The starting design is an antibody Fv directed at the spermidine/putrescine-binding protein of Pigmentiphaga litoralis, or possibly one domain of it.

Target: MSYTVTLQDFPDIPANVREQAERRYAKTLERAMGGVDEIGPALKAWMTAEDSSEGDLSDHEKALAVRWQKAAARAQQEGFNGLGEAQEAYFEVRLARH

Starting design: VH: QVQLQESGPGLVKPSETLSLTCTVSGGSISGIKYYWGWIRQPPGKGLEWIGSITYFELTNYNPSLKSRVTISVDTSKNQFSLKMNSMTAADTAVYYCARENLRLFGDSLSDLSFYFDYWGQGTLVTVSS VL: QSALTQPPSVSGAPGQRVAISCTGSSAKYRRRRIIHWYQQLPRTAPKLLIYGNDKRASGVPDRFSGSQSGTSASLVITGLQPEDEADYFCQSDPNIASPSVFGTGTKVTVL

Here is the predicted structure of the unmutated complex.
Amino acid sequence: MSYTVTLQDFPDIPANVREQAERRYAKTLERAMGGVDEIGPALKAWMTAEDSSEGDLSDHEKALAVRWQKAAARAQQEGFNGLGEAQEAYFEVRLARH
Amino acid sequence: QVQLQESGPGLVKPSETLSLTCTVSGGSISGIKYYWGWIRQPPGKGLEWIGSITYFELTNYNPSLKSRVTISVDTSKNQFSLKMNSMTAADTAVYYCARENLRLFGDSLSDLSFYFDYWGQGTLVTVSS
Amino acid sequence: QSALTQPPSVSGAPGQRVAISCTGSSAKYRRRRIIHWYQQLPRTAPKLLIYGNDKRASGVPDRFSGSQSGTSASLVITGLQPEDEADYFCQSDPNIASPSVFGTGTKVTVL
Repeated sequence: MSYTVTLQDFPDIPANVREQAERRYAKTLERAMGGVDEIGPALKAWMTAEDSSEGDLSDHEKALAVRWQKAAARAQQEGFNGLGEAQEAYFEVRLARH
Repeated sequence: QVQLQESGPGLVKPSETLSLTCTVSGGSISGIKYYWGWIRQPPGKGLEWIGSITYFELTNYNPSLKSRVTISVDTSKNQFSLKMNSMTAADTAVYYCARENLRLFGDSLSDLSFYFDYWGQGTLVTVSS
Repeated sequence: QSALTQPPSVSGAPGQRVAISCTGSSAKYRRRRIIHWYQQLPRTAPKLLIYGNDKRASGVPDRFSGSQSGTSASLVITGLQPEDEADYFCQSDPNIASPSVFGTGTKVTVL
């Protein structure tokens, strides 16, 4: 499962600064998730919980959804380090379609 | 149906700490998608979000208040709480607790947003010497 | 500095149409937002009115509608009723770790 990280709603940022922030977000997310293999399943579990279908999740999937939220919050903070007033901006994680 | 109720003192002296508790009934505080938030409104003025917490203790704070705010959760009591240090007259407000609901409003995660679907009735906190 | 600006007040006679704008800052960056709206009747807590730009909360009459275009959102009340006299707030919270931001608020007066 591959994924992309894109900084949204910050259009006047220089491209190299944006790319560095996206890489910091991705690296932090991967560390917090224990590698890339868990990112896809965790995001899927979190989206299931978001869709009010939490009861359809196994105990392992619930733990992944919780872990995703903690990892994403930490990655958001690390991606914004050094960006200044980026309060309305955010990082989008998109899974590759297979 | 979920109901939220604030409790705590209505009067706080300057420099002291505000402590409020929100009790959740008619539903569990332990939903994965839900954040539990505090919002305040000075008399005659607008709404200011203070911060939010999940049942697994992930917190998010208004940057302007972060240095003096702590939000906590007690899942065994189905409650979450607000502590705000160093209170001043400018902190006089009605304090609300509310549930944040997370939804995806389109096909992209850029269409993700939180909104407050249930609110407590509010409690007036006056800061006076 | 995130801000959602609303007109301080609007008014209309019963049966008329009023519109409330909610405008984000565009000074440093363009922002696409999902906007939610709350009604606050006098001396009561706010209540969810519109969510996801254009979806009515349960029990909200269809004379309330919302829309969004660019950095601006709008709440429209048609067939204005005396009970619609209230304060209305827009709000945005686009991300797990982002701040929740309320608009400056609009008082609707029914003449």

Numbering runs sequentially along each chain, and contact partners named below belong to the target. The first two heavy-chain loops lie against a mostly helical surface from Trp46 to Ala73, while the third reaches Trp46 and the strand from Tyr90 to Val93. The light chain adds contacts around Pro11, Gln76 and Glu88. All structures are modelled, and every effect comes from comparing predicted interfaces, with nothing measured.

The first mutant changes light-chain lysine 28, which only grazes Asp12, to valine. Predicted affinity is far lower, and the model cannot place the antibody confidently. So faint a contact does not explain this, though losing a positive charge near acidic loops may matter.

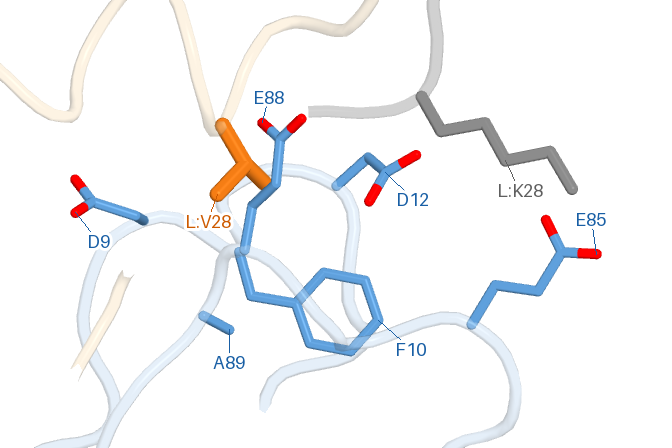
Light-chain lysine 28 to valine, overlaid on the earlier pose near target Asp12 and Glu88, with the old side chain gray, the new one orange and target residues blue. Throughout, dashed lines are the polar contacts of just the one model drawn; some don't hold up in repeat predictions, and the text doesn't count them.

Next, heavy-chain tyrosine 35, which hydrogen-bonds to Gln69, goes to asparagine, and heavy-chain serine 110, which rests on Tyr90, to histidine. The pair gives much lower predicted affinity and no reliable pose. Asparagine may fall short of Gln69, or histidine may crowd the strand.

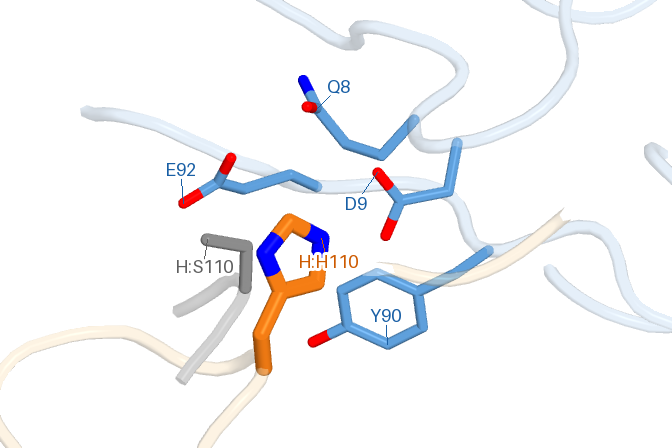
Heavy-chain serine 110 to histidine, with target Tyr90 and Glu92.

Heavy-chain glycine 31, in faint contact with Glu54, becomes arginine. Predicted affinity is far higher, making this the best design so far. The arginine forms salt bridges with Asp51 and Glu54 and a hydrogen bond to the Asp51 backbone. Its long, positive side chain probably exploits an acidic patch that glycine left unused. Next door, heavy-chain Lys33 trades its hydrogen bonds to Glu50 and Ser52 for contacts with Trp46.

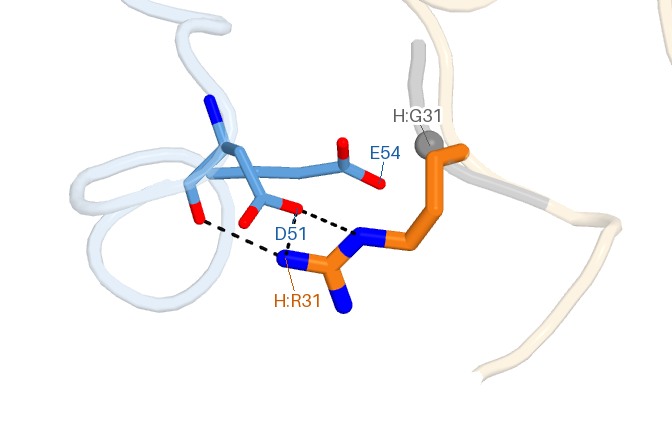
Heavy-chain glycine 31 to arginine, with target Asp51 and Glu54.

On that background, light-chain tyrosine 29, lying against Pro11 and Glu88, goes to arginine, and light-chain isoleucine 96, against Trp46, to methionine. Predicted affinity hardly moves, and neither swap is kept. The arginine merely brushes Asp9 and Glu88, the methionine settles on Gln76, and light-chain Arg31 loses its salt bridge to Asp9. A positive charge near acidic residues is apparently no guarantee of a gain.

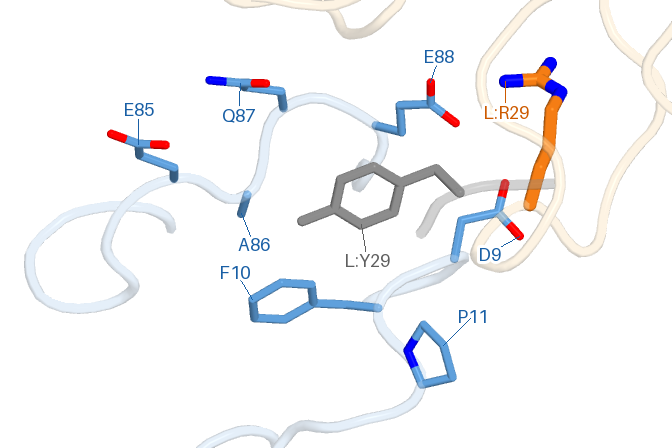
Light-chain tyrosine 29 to arginine, with target Asp9, Pro11 and Glu88.

Another mutant pairs heavy-chain tyrosine 55 to proline with heavy-chain serine 108 to alanine. The tyrosine skims Val66, and the serine hydrogen-bonds to Glu92. Predicted affinity is far lower, with no dependable pose. Proline could distort its loop and alanine lacks the bonding hydroxyl, so either could be responsible.

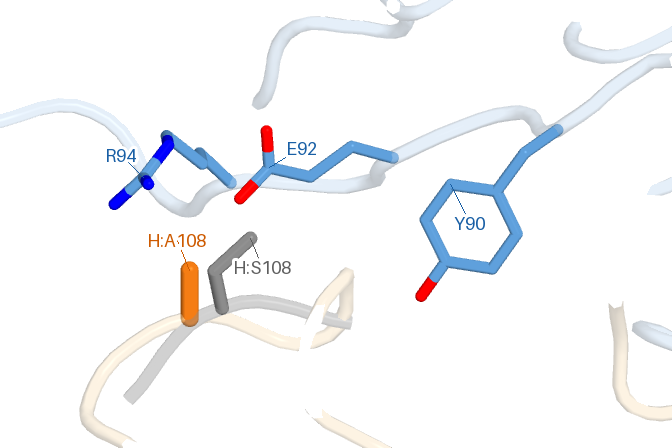
Heavy-chain serine 108 to alanine, with target Tyr90, Glu92 and Arg94.

Heavy-chain isoleucine 32 nestles among Ala49, Glu54, Lys62, Ala65 and Val66, and heavy-chain phenylalanine 56 covers Val66, Gln69 and Lys70. Changing them to valine and leucine, respectively, leaves predicted affinity much lower. No convincing pose emerges, perhaps because two smaller side chains cover too little of the helix.

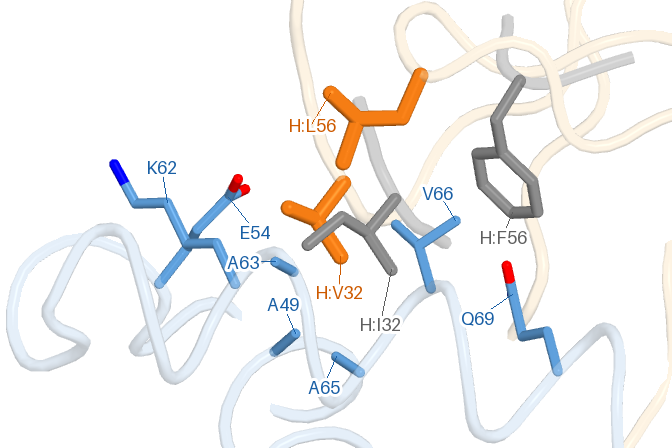
Heavy-chain isoleucine 32 to valine and phenylalanine 56 to leucine, with target Ala49, Glu54, Val66 and Gln69.

Heavy-chain isoleucine 32 to valine returns, now with light-chain arginine 31 to leucine. That arginine touches Tyr90 and forms a salt bridge with Asp9. Predicted affinity is lower. The valine keeps Ala49 and Glu54 but misses Lys62, Ala65 and Val66, and the leucine only grazes Glu88. Both losses may count. Since a pose survives here, valine alone probably does not explain the previous mutant.

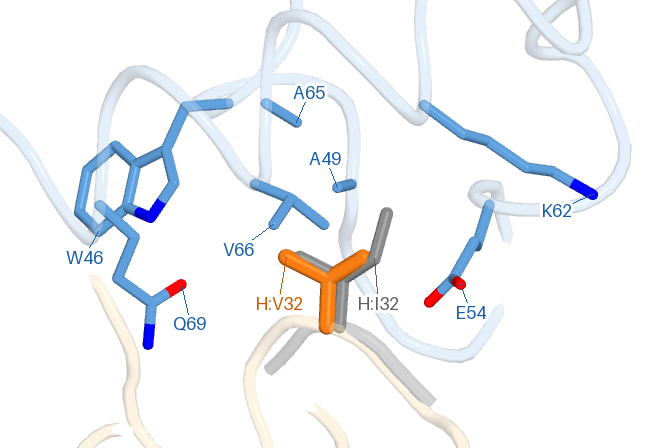
Heavy-chain isoleucine 32 to valine, with target Ala49, Glu54, Lys62, Ala65 and Val66.

Light-chain arginine 31 next goes to histidine, alongside heavy-chain leucine 58 to tyrosine, where the leucine sits on Gln69 and Ala73. The result is far lower predicted affinity. Histidine touches Asp9 without a salt bridge, tyrosine retains only Ala73, and heavy-chain Leu109 loses its backbone hydrogen bond to Glu92. Other mutants lose the Asp9 bridge harmlessly, so that is unlikely to be the whole cause.

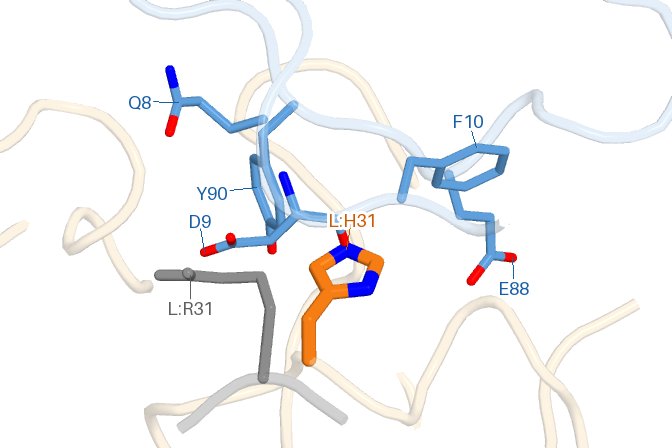
Light-chain arginine 31 to histidine, with target Asp9 and Tyr90.

Heavy-chain leucine 58 to isoleucine is then combined with light-chain tyrosine 29 to tryptophan, again altering the contacts with Gln69 and Ala73 and with Pro11 and Glu88. Predicted affinity comes out lower. Isoleucine keeps Ala73 but trades Gln69 for Lys70, while tryptophan finds no stable partner. Either new shape may fit less well.

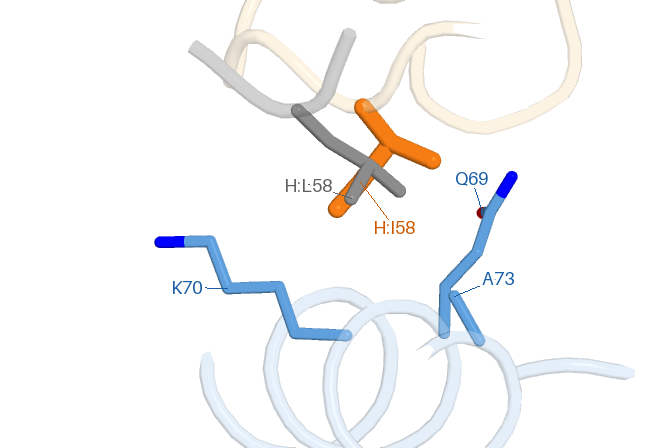
Heavy-chain leucine 58 to isoleucine, with target Gln69, Lys70 and Ala73.

A single swap takes light-chain tyrosine 29, on Pro11 and Glu88, to phenylalanine. Predicted affinity is about the same, and tyrosine stays. The ring still meets Glu88 but leaves Pro11, suggesting that neither the hydroxyl nor the Pro11 contact contributes much.

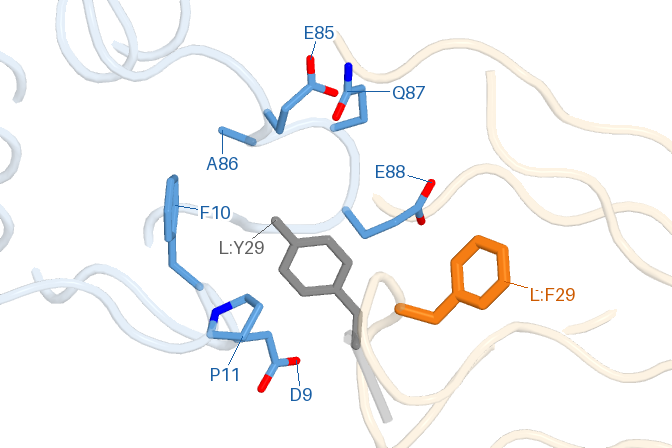
Light-chain tyrosine 29 to phenylalanine, with target Pro11 and Glu88.

Heavy-chain phenylalanine 56, over Val66, Gln69 and Lys70, becomes tyrosine, and light-chain alanine 97, against Gln76, becomes glycine. With predicted affinity essentially unchanged, neither is carried forward. Tyrosine preserves the same contacts, so an aromatic ring with or without a hydroxyl seems to serve. The glycine hardly reaches Gln76, and light-chain Arg31 again loses its bridge to Asp9.

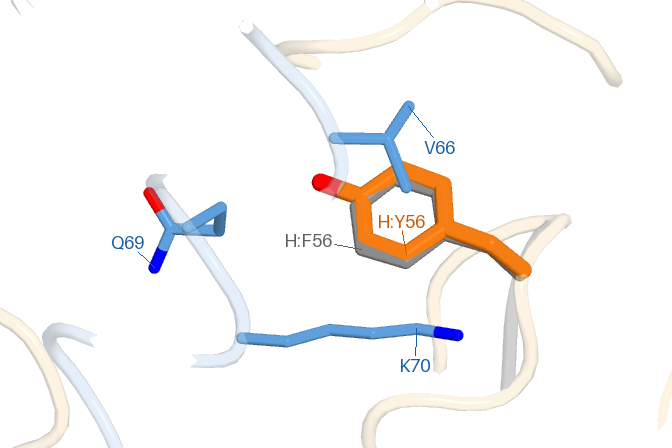
Heavy-chain phenylalanine 56 to tyrosine, with target Val66, Gln69 and Lys70.

Heavy-chain tyrosine 34, which touches and hydrogen-bonds to Asp51, goes to leucine, while light-chain proline 94, at the edge of Gln87, goes to lysine. Predicted affinity is higher, and both swaps enter the best design so far. The leucine makes no lasting contact, but the lysine lies along Glu88 and forms a salt bridge with it. Heavy-chain Ile32 also regains a backbone hydrogen bond to Gln69. The new charge pair is a plausible contributor, though the swaps are not separated.

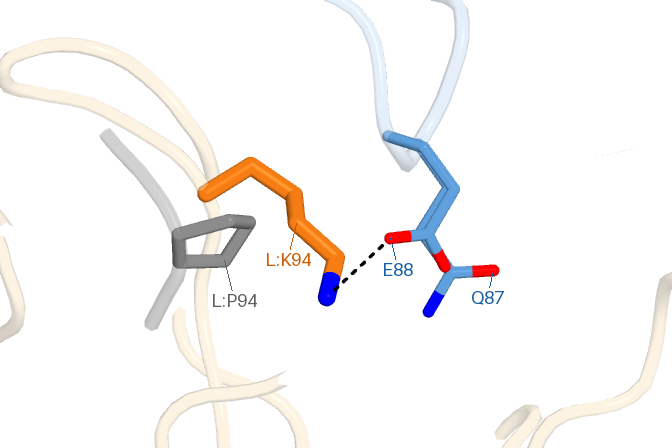
Light-chain proline 94 to lysine, with target Gln87 and Glu88.

From there, light-chain lysine 94, paired with Glu88, becomes isoleucine, and heavy-chain leucine 112, resting on Trp46, becomes glutamate. Predicted affinity holds level, and the best design so far stands. Isoleucine lies against Gln87 and Glu88, and glutamate hydrogen-bonds to Trp46. The Glu88 salt bridge therefore looks dispensable, or else the new contacts offset its loss.

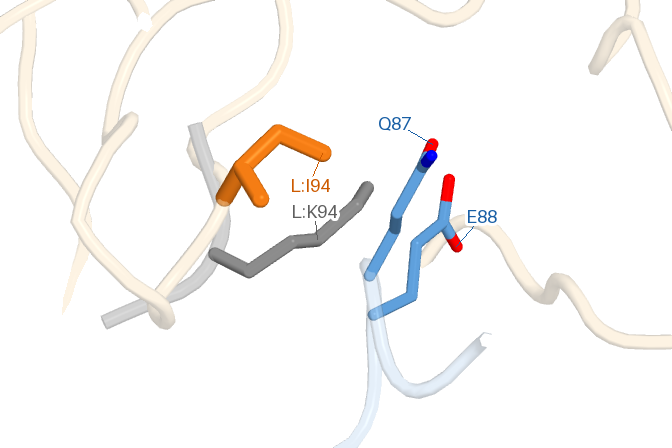
Light-chain lysine 94 to isoleucine, with target Gln87 and Glu88.

Heavy-chain isoleucine 32, now among Ala49, Glu54, Lys62 and Val66, is changed alone to asparagine. Predicted affinity is far lower, and the model finds no trustworthy pose. A polar amide is probably a poor match for a niche lined by alanine, valine and the carbon stems of charged side chains.

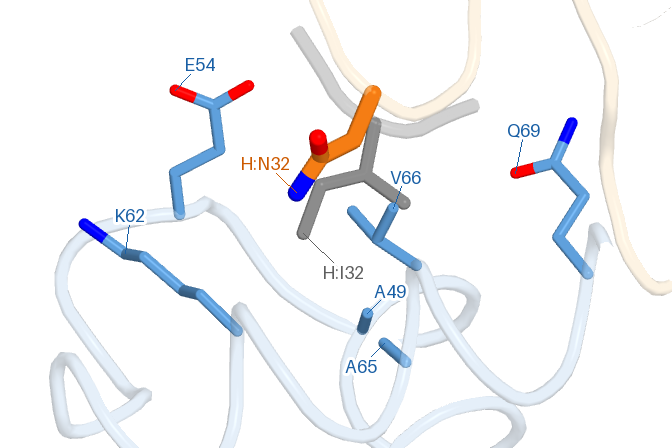
Heavy-chain isoleucine 32 to asparagine, with target Ala49, Glu54, Lys62 and Val66.

In the same niche, heavy-chain isoleucine 32 goes to leucine, together with light-chain serine 98, which has no regular partner, to leucine. This mutant has lower predicted affinity. Heavy-chain Leu32 touches only Ala65, and its neighbours Arg31 and Lys33 lose their salt bridges to Glu54 and Glu50. Light-chain Leu98 stays clear of the target, so the likelier explanation is that the niche depends on isoleucine's branching as well as its hydrophobicity.

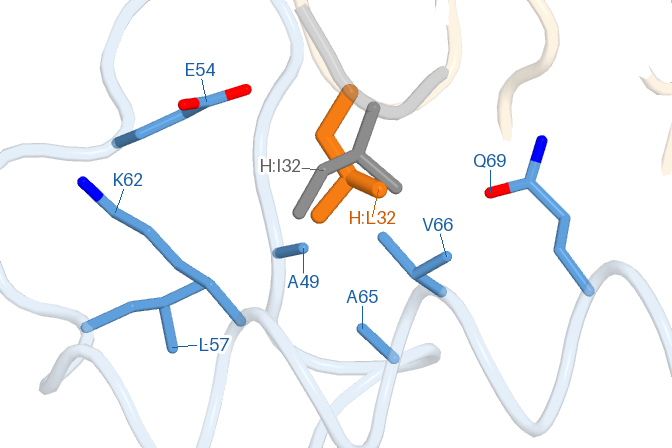
Heavy-chain isoleucine 32 to leucine, with target Ala49, Glu54, Ala65 and Val66.

Heavy-chain lysine 33 to aspartate comes with heavy-chain leucine 109 to isoleucine. The lysine touches Trp46 and Ala49 and pairs with Glu50. The leucine meets Trp46, Glu92 and Val93, with a backbone hydrogen bond to Glu92. Predicted affinity ends up much lower. The pose shifts, leaving the aspartate close to the like charge of Glu54 and the isoleucine against Trp68, Val93 and Leu95. Repulsion from the acidic patch is a likely cause, although isoleucine may share the blame.

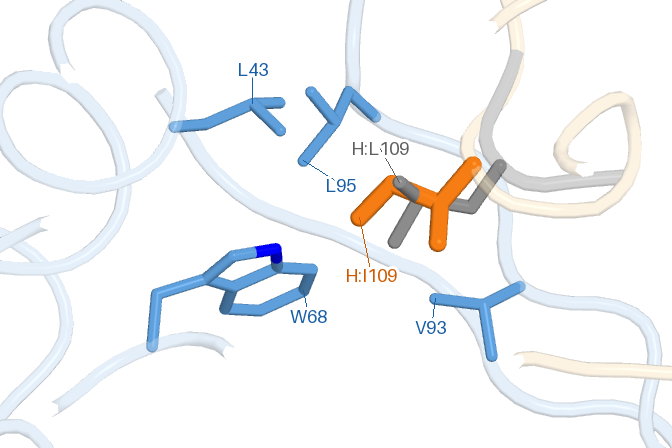
Heavy-chain leucine 109 to isoleucine, with the old binder overlaid on the new pose beside target Trp68, Val93 and Leu95.

Heavy-chain leucine 109, on Trp46, Glu92 and Val93, then goes to phenylalanine, and heavy-chain serine 110, on Tyr90, to glycine. Predicted affinity is higher, and both swaps are kept. Phenylalanine retains the leucine's contacts and adds Trp68 and Tyr90, while glycine only brushes the strand. The larger ring probably fills this aromatic pocket better, and glycine may give it room, but neither is tested alone.

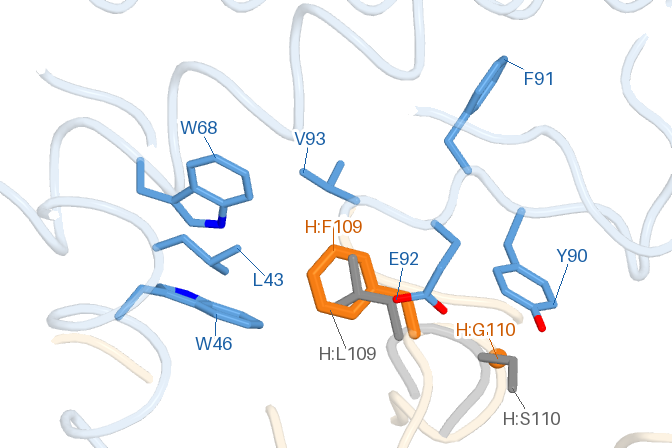
Heavy-chain leucine 109 to phenylalanine and serine 110 to glycine, with target Trp46, Trp68, Tyr90 and Val93.

This is the best design overall, with a confidently modelled interface and far higher predicted affinity than the start. It carries heavy-chain Arg31, Leu34, Phe109 and Gly110, and light-chain Lys94.

Final design: VH: QVQLQESGPGLVKPSETLSLTCTVSGGSISRIKLYWGWIRQPPGKGLEWIGSITYFELTNYNPSLKSRVTISVDTSKNQFSLKMNSMTAADTAVYYCARENLRLFGDSFGDLSFYFDYWGQGTLVTVSS VL: QSALTQPPSVSGAPGQRVAISCTGSSAKYRRRRIIHWYQQLPRTAPKLLIYGNDKRASGVPDRFSGSQSGTSASLVITGLQPEDEADYFCQSDKNIASPSVFGTGTKVTVL

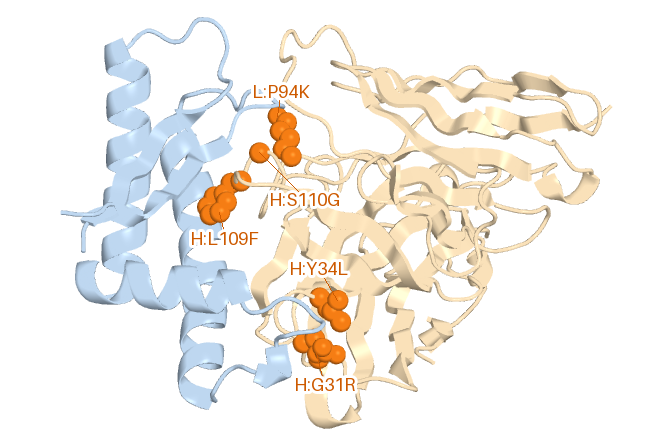
The final complex, with the target pale blue, the binder pale orange and the side chains that differ from the start as orange spheres.

Against this target, the predictions favor positive side chains at heavy-chain 31 and 33, facing Glu50, Asp51 and Glu54, with isoleucine between them at 32. Arginine at heavy-chain 31 is the only gain traced to a single swap. They also favor an aromatic ring at heavy-chain 56 over the helix, and phenylalanine at heavy-chain 109, beside glycine, among Trp46, Trp68 and Tyr90. Heavy-chain Tyr35, Leu58 and Ser108 seem worth keeping, though the evidence comes only from paired swaps.

On the light chain, Lys28 is best retained, and Arg31 probably so, while position 29 accepts tyrosine or phenylalanine and position 94 appears to take lysine or isoleucine. The predictions argue against a negative charge facing the acidic patch, and against a polar, smaller or differently branched side chain at heavy-chain 32.